Client: The target is an anti-sigma factor antagonist: MTQPDAPISGDPLSLATTGDASSPLITLAGDLDYETAPRLLTSVGELDVPPGATVTLDLSGVRFFDSGGINALLRARTALQDRGAELAVRRLSPVVERIFRITGLDTVLVPGTSAGTESGEDPTAG

The starting minibinder is: SPEERAARRARAAAEKLSKAIRESDNKENAEIIFKLLQQLLEEADPEAVPDVARIFEEDKAYLEQ

Here is the predicted structure of the unmutated complex.
Amino acid sequence: MTQPDAPISGDPLSLATTGDASSPLITLAGDLDYETAPRLLTSVGELDVPPGATVTLDLSGVRFFDSGGINALLRARTALQDRGAELAVRRLSPVVERIFRITGLDTVLVPGTSAGTESGEDPTAG
Amino acid sequence: SPEERAARRARAAAEKLSKAIRESDNKENAEIIFKLLQQLLEEADPEAVPDVARIFEEDKAYLEQ
Repeated sequence: MTQPDAPISGDPLSLATTGDASSPLITLAGDLDYETAPRLLTSVGELDVPPGATVTLDLSGVRFFDSGGINALLRARTALQDRGAELAVRRLSPVVERIFRITGLDTVLVPGTSAGTESGEDPTAG
Repeated sequence: SPEERAARRARAAAEKLSKAIRESDNKENAEIIFKLLQQLLEEADPEAVPDVARIFEEDKAYLEQ
């Protein structure tokens, strides 16, 4: 990683939270695995979401994803569900997409495509 | 061949799910992953069944302890 927002000491996962309290978006970049899972869980735990909120993960910047990453996503989902919120994953990098497809994780982590995720309300022009 | 590539992908998927089960410290999440492994076995092409079934049975036994 040569990007300036990466920590110097080898924290290979970057997270950025945007959106409002009822629909936060966490954008991830880098490695999602056993060693970086605590960064995701800490970020989810720091959210102040009301019951009924949906926290969306953007995984389009994730370049490494393995069994530790599978556990990290499910632990994050459970943590949010315990607070009355939901986890959704909507954008996948090629490496994450392949693993979701071959393992069936999309049936757990990607709820059926709802109207809220299809940009039917306001398409973004570049 | 397409069948051999599909079988290799199914085995790889089963191995990833199995590793996630073994690495989990949350039984409820391990059971979710195990259901994915069961679905993978149910959908597996005949060429993949021996490898996926072996992994499934090993993980079933692991979770029962």

Where do they meet?

Consultant: Binder helix 1 lies against target S67, I70, N71, I99, I102 and T103, and helix 2 against target L74, T78, G104, L105 and V108. Residue numbers above 65 always belong to the target. All structures and outcomes here are computed predictions, not assay measurements.

Client: Take E23N with I32Q as the first trial. Binder E23 hydrogen-bonds to S67, and I32 rests on V108.

Consultant: Predicted affinity decreases sharply, and no reliable pose emerges. A shorter reach at 23 or a polar amide beside V108 could be responsible. The start remains the parent, the best design so far, on which each trial builds.

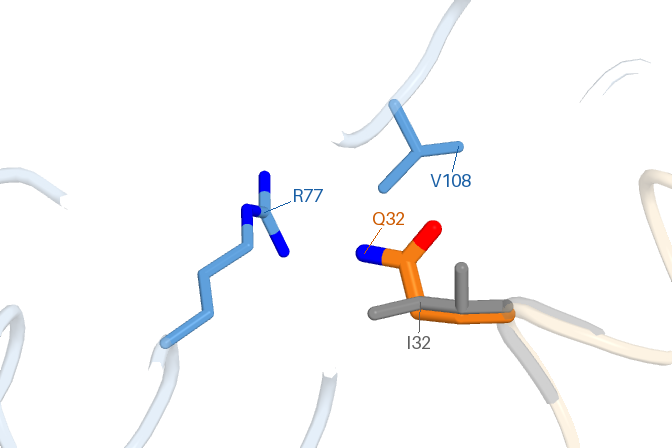
I32Q is overlaid on the parent's pose near R77 and V108, with the old side chain gray, the new orange and target residues blue. Only one of the repeated predictions is pictured each time, with dashes for its possible hydrogen bonds; the description keeps to bonds found in a majority of the models.

Client: What about A12E with L40H? A12 has no stable contact, and L40 grazes I102.

Consultant: Predicted affinity increases, making this the parent. E12 forms a salt bridge with R98 and leans on I102, while H40 stays marginal. The new charge pair is the likelier cause.

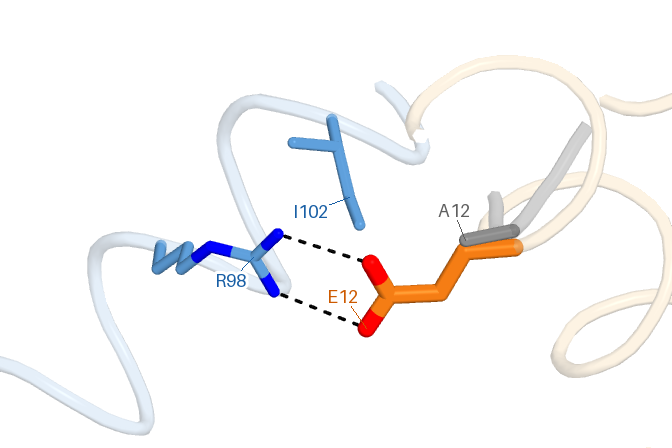
A12E is shown with target R98 and I102.

Client: And E12D with L17I? E12 holds R98 and I102, and L17 sits against T103.

Consultant: Predicted affinity decreases. The pose shifts, I17 meets S67, and D12 loses both partners. Aspartate may be too short here, and branched isoleucine may fit differently from leucine.

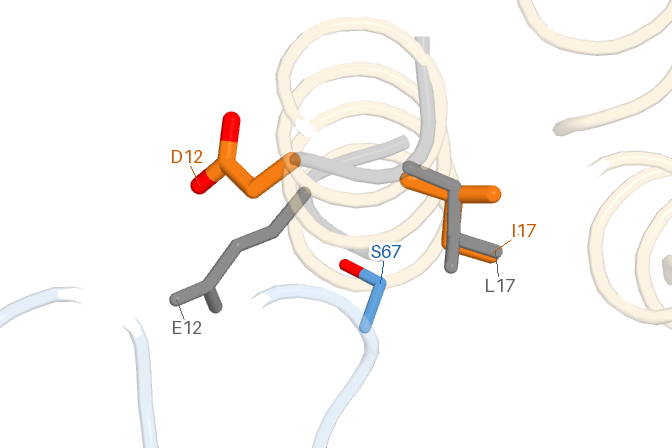
E12D and L17I appear by target S67, with the parent overlaid on the new pose.

Client: R9Y with H40E? R9 brushes R98 and I102, and H40 just reaches I102.

Consultant: There is a large decrease in predicted affinity. Neither new residue keeps a contact, and the shifted binder loses the bridge from E12 to R98. Peripheral mutations can apparently unseat their neighbours.

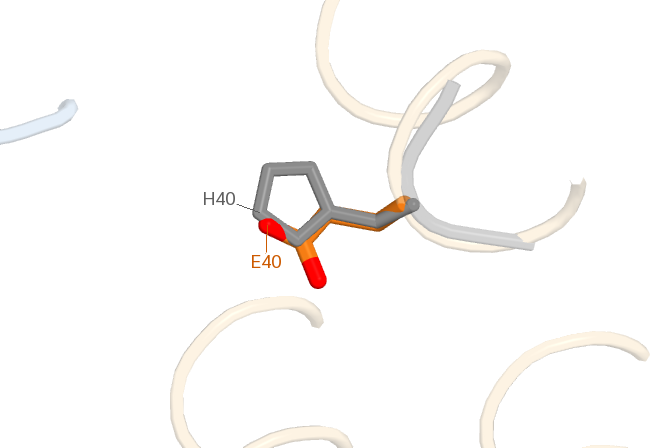
H40E is shown with the parent overlaid on the new pose and no target residue close enough to draw.

Client: How about I32F with L36E? I32 touches V108, and L36 nestles against G104, L105 and V108.

Consultant: Predicted affinity decreases steeply, with no dependable pose. Burying a charge in that nonpolar patch is probably costly, though phenylalanine could also crowd it.

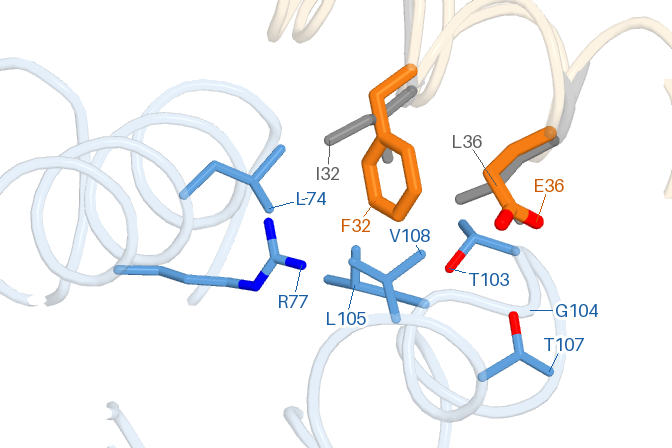
L36E and I32F are overlaid on the parent's pose among target L74, R77, T103, G104, L105, T107 and V108.

Client: L17Q with L36N replaces the leucines on T103 and on that same patch.

Consultant: Again predicted affinity decreases greatly, and the binder cannot be placed with confidence. Amides prefer water, so they plausibly weaken the nonpolar packing of both helices.

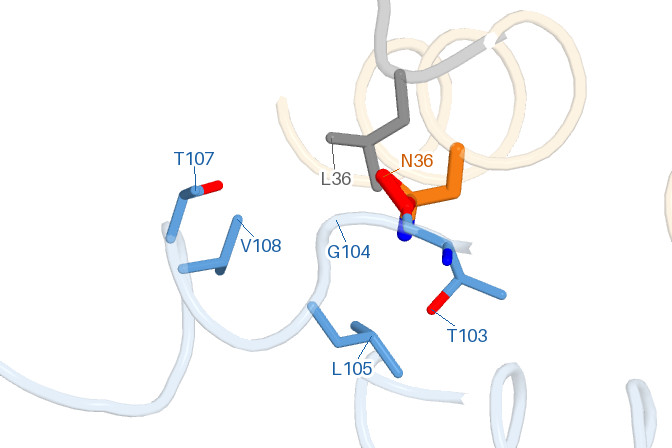
L36N is shown with target T103, G104, L105, T107 and V108.

Client: What of K19Q with L36F? K19 lies on S67, and L36 covers G104, L105 and V108.

Consultant: The pair decreases predicted affinity sharply. Yet Q19 adds a hydrogen bond to S67, and F36 keeps leucine's partners. The contacts don't explain the loss, although a rigid ring may fit less well.

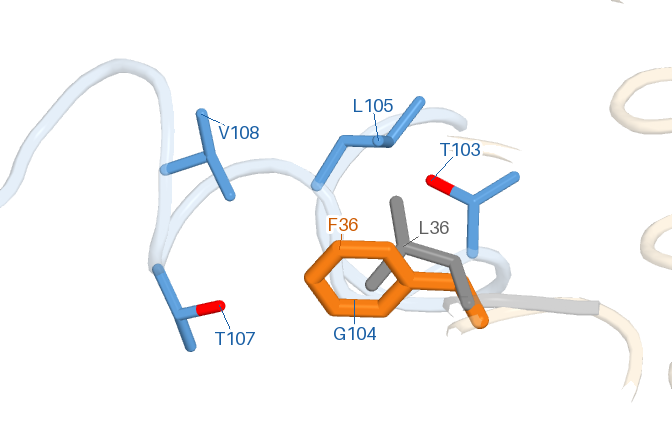
L36F appears beside target T103, G104, L105, T107 and V108.

Client: A20S with L36Q? Besides leucine's patch, this involves A20, which sits on S67 and I70 with a backbone hydrogen bond to N71.

Consultant: Predicted affinity decreases heavily, leaving no trustworthy pose. Both mutations put polar groups into packed positions, where shedding water may go unrewarded.

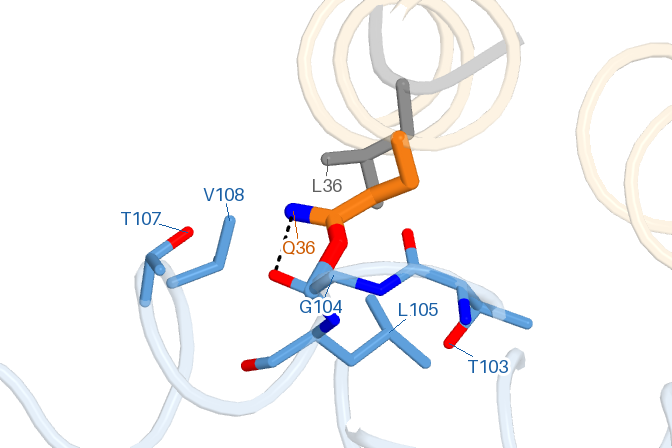
L36Q is drawn with target T103, G104, L105, T107 and V108.

Client: And S24A with I32M? S24, in the binder's loop, skims N71, while I32 meets V108.

Consultant: A large decrease in predicted affinity follows. A24 still skims N71, and M32 reaches L74 as well as V108, so the contacts offer no clear cause. Methionine's flexibility or an altered loop might matter.

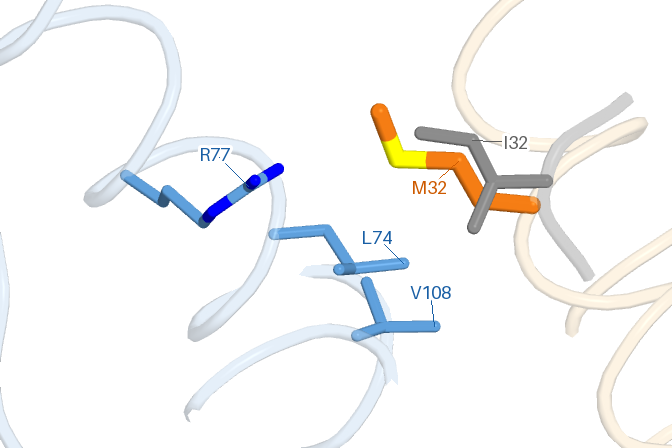
I32M is shown with target L74, R77 and V108.

Client: E12D with L36V shortens the residues on R98 and I102 and on the patch around L105.

Consultant: Predicted affinity decreases sharply. D12 loses the salt bridge, V36 retains only G104, and a bridge from binder D25 to R75 also disappears. Both replacements seem to lack reach.

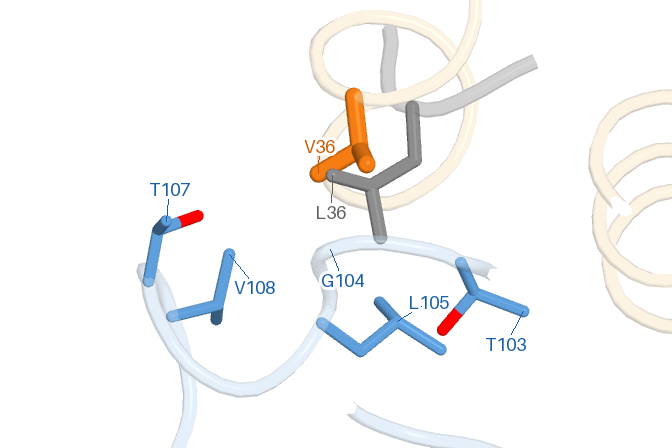
L36V appears with target T103, G104, L105, T107 and V108.

Client: What about R9E with I33N? R9 lightly touches R98 and I102, and I33 presses on L74.

Consultant: Predicted affinity decreases greatly. The binder adopts a different pose, with N33 hydrogen-bonded to S67 and E9 lacking a steady partner. Losing the nonpolar contact with L74 may free helix 2 to move.

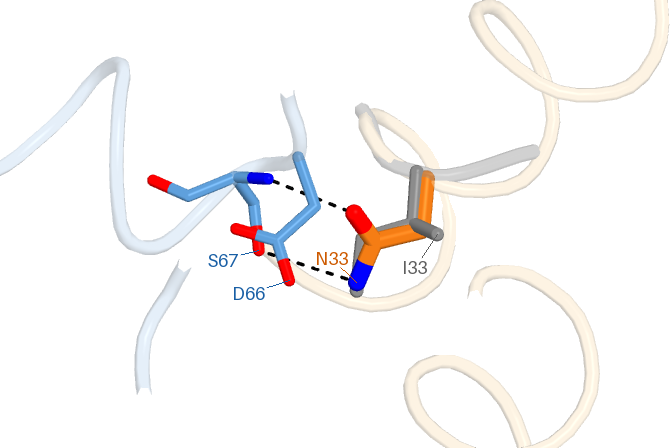
I33N is shown by target D66 and S67, with the parent overlaid on the new pose.

Client: N29H with L36P? N29 rests on L74 and hydrogen-bonds to its backbone and to T78, while L36 fills its usual patch.

Consultant: This decreases predicted affinity. H29 touches L74 and R75 and keeps the T78 bond, but loses the backbone bond. P36 holds only V108, and proline may also distort the helix.

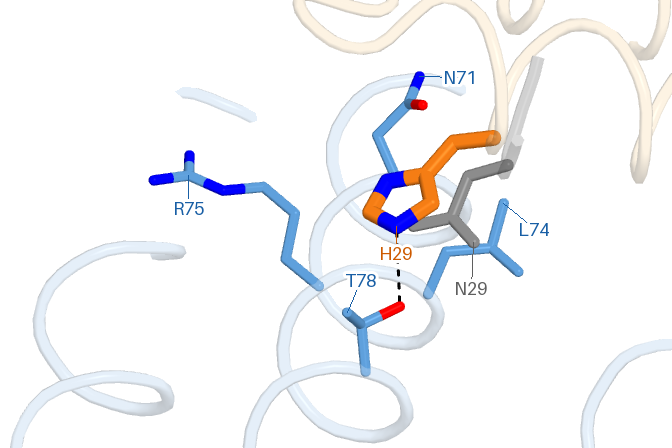
N29H is drawn with target N71, L74, R75 and T78.

Client: And N26H with L36H? Loop residue N26 grazes T78, and L36 contacts G104, L105 and V108.

Consultant: Predicted affinity decreases. H26 leans on R75, while H36 hydrogen-bonds to T107 and the G104 backbone but leaves V108. The new polar bonds may not repay the lost nonpolar packing.

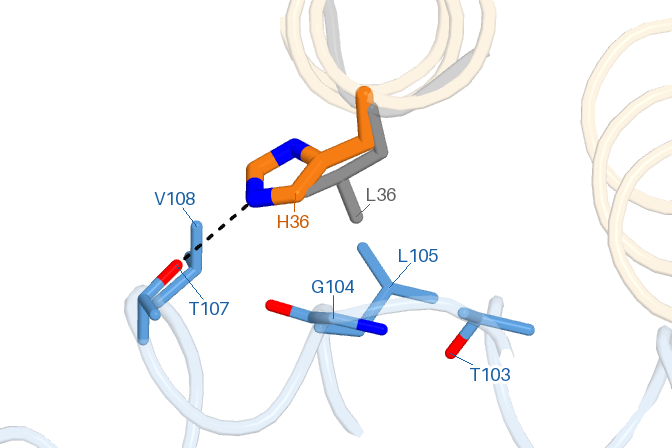
L36H appears among target T103, G104, L105, T107 and V108.

Client: How do R9D and N26D fare? R9 only brushes R98 and I102, as N26 does T78.

Consultant: They increase predicted affinity, and both enter the parent. D9 forms a salt bridge with R98 and rests on I102, while D26 stays peripheral. Swapping a positive charge for a negative one beside R98 probably explains it.

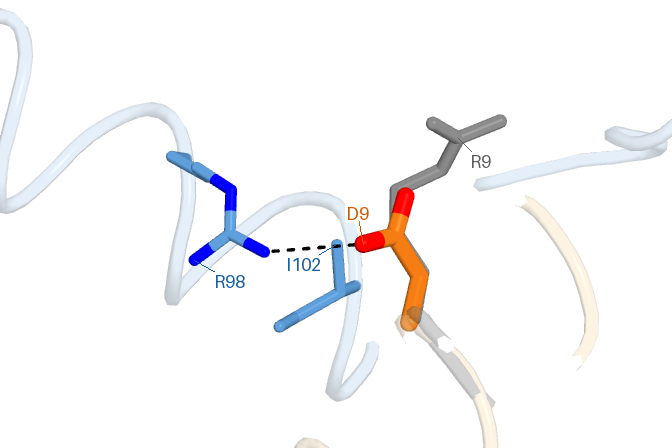
R9D is shown by target R98 and I102, with the earlier binder overlaid on the new pose.

Client: K16I with H40L? K16 lies against I99, and H40 skims I102.

Consultant: Predicted affinity increases, so this becomes the parent. I16 settles on S67, I33 gains I70, and the restored L40 still only skims I102. A more nonpolar face may seat better, but neither mutation is tested alone.

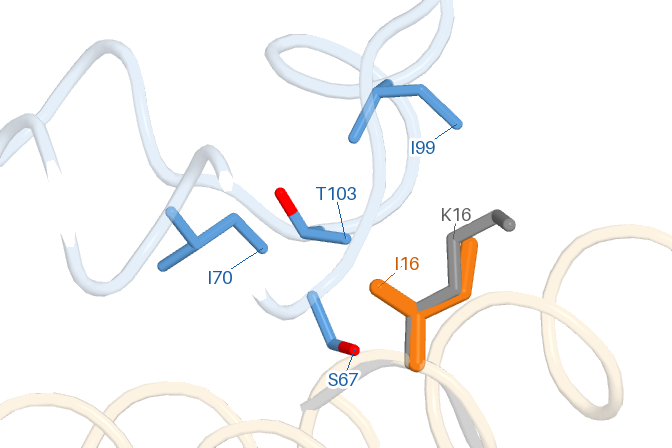
K16I is drawn with target S67, I70, I99 and T103.

Client: What about E23Q with N29D? E23 hydrogen-bonds to S67, and N29 touches L74 and bonds to T78.

Consultant: Predicted affinity is essentially unchanged, and the parent stays. Those contacts persist, Q23 adds a bond to the G68 backbone, and D29 forms a salt bridge with R75. Competition from water may cancel these gains.

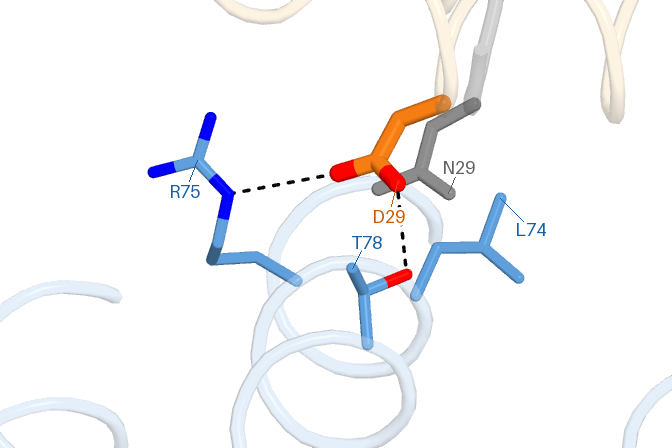
N29D appears with target L74, R75 and T78.

Client: D26N with L36E? D26 just reaches T78, and L36 sits on G104, L105 and V108.

Consultant: Predicted affinity decreases steeply. In a different pose, N26 has no stable contact, and E36 bonds to S67 close to the like charge of D66. The nonpolar patch probably cannot accommodate a carboxylate.

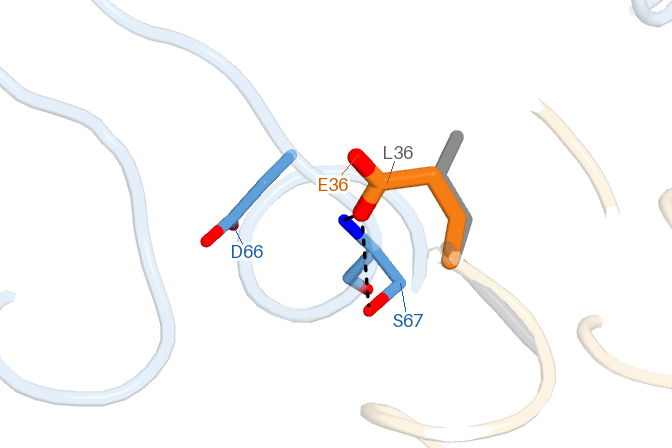
L36E is shown by target D66 and S67, with the parent overlaid on the new pose.

Client: And K19T with E23V? K19 leans on S67, and E23 hydrogen-bonds to it.

Consultant: Predicted affinity holds about level, so the parent is kept. T19 still meets S67, V23 merely grazes N71, and I16 trades its packing on S67 for a backbone hydrogen bond. The E23 bond appears dispensable here.

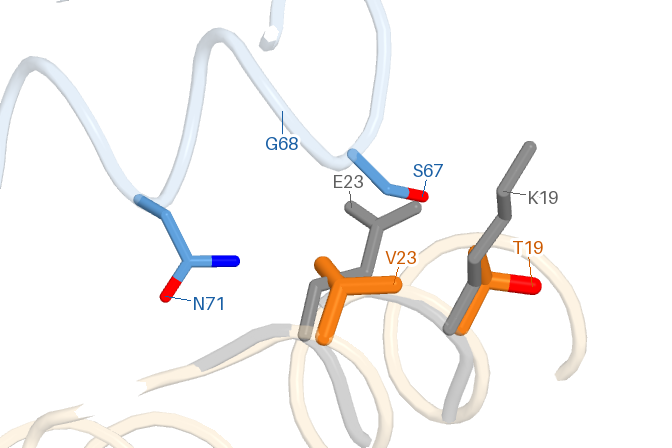
E23V and K19T are drawn with target S67, G68 and N71.

Client: Which design comes out best?

Consultant: The one from trial 15, carrying R9D, A12E, K16I and N26D. Its predicted affinity is far above the start's, and its interface is modelled with confidence: SPEERAARDAREAAEILSKAIRESDDKENAEIIFKLLQQLLEEADPEAVPDVARIFEEDKAYLEQ

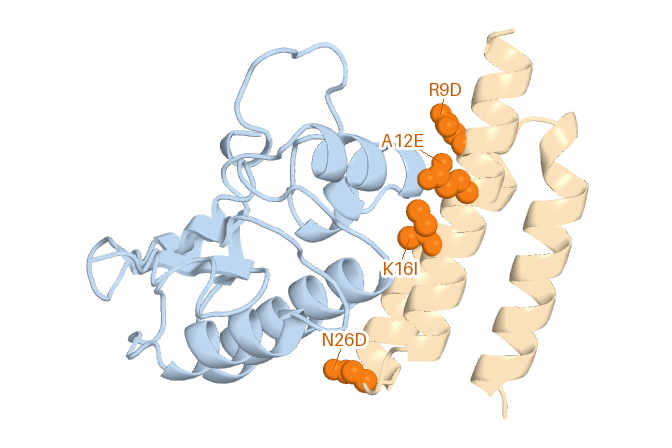
The final complex shows the target in pale blue and the binder in pale orange, with side chains that differ from the start as orange spheres.

Client: So what does this target want from a binder?

Consultant: The predictions favor acidic residues facing R98, specifically aspartate at binder position 9 and the longer glutamate at 12. They also favor a nonpolar centre: small A13 and A20, I16 on S67, L17 on T103, I32 on V108, I33 on I70 and L74, and L36 across G104, L105 and V108. Position 29 suits a small polar side chain bonding to T78, while 19 and 23 allow some variety.

Every variant replacing L36 has lower predicted affinity, though each carries a second mutation. The predictions argue against polar groups or altered shapes at 17, 32, 33 and 36, even when they bring extra contacts.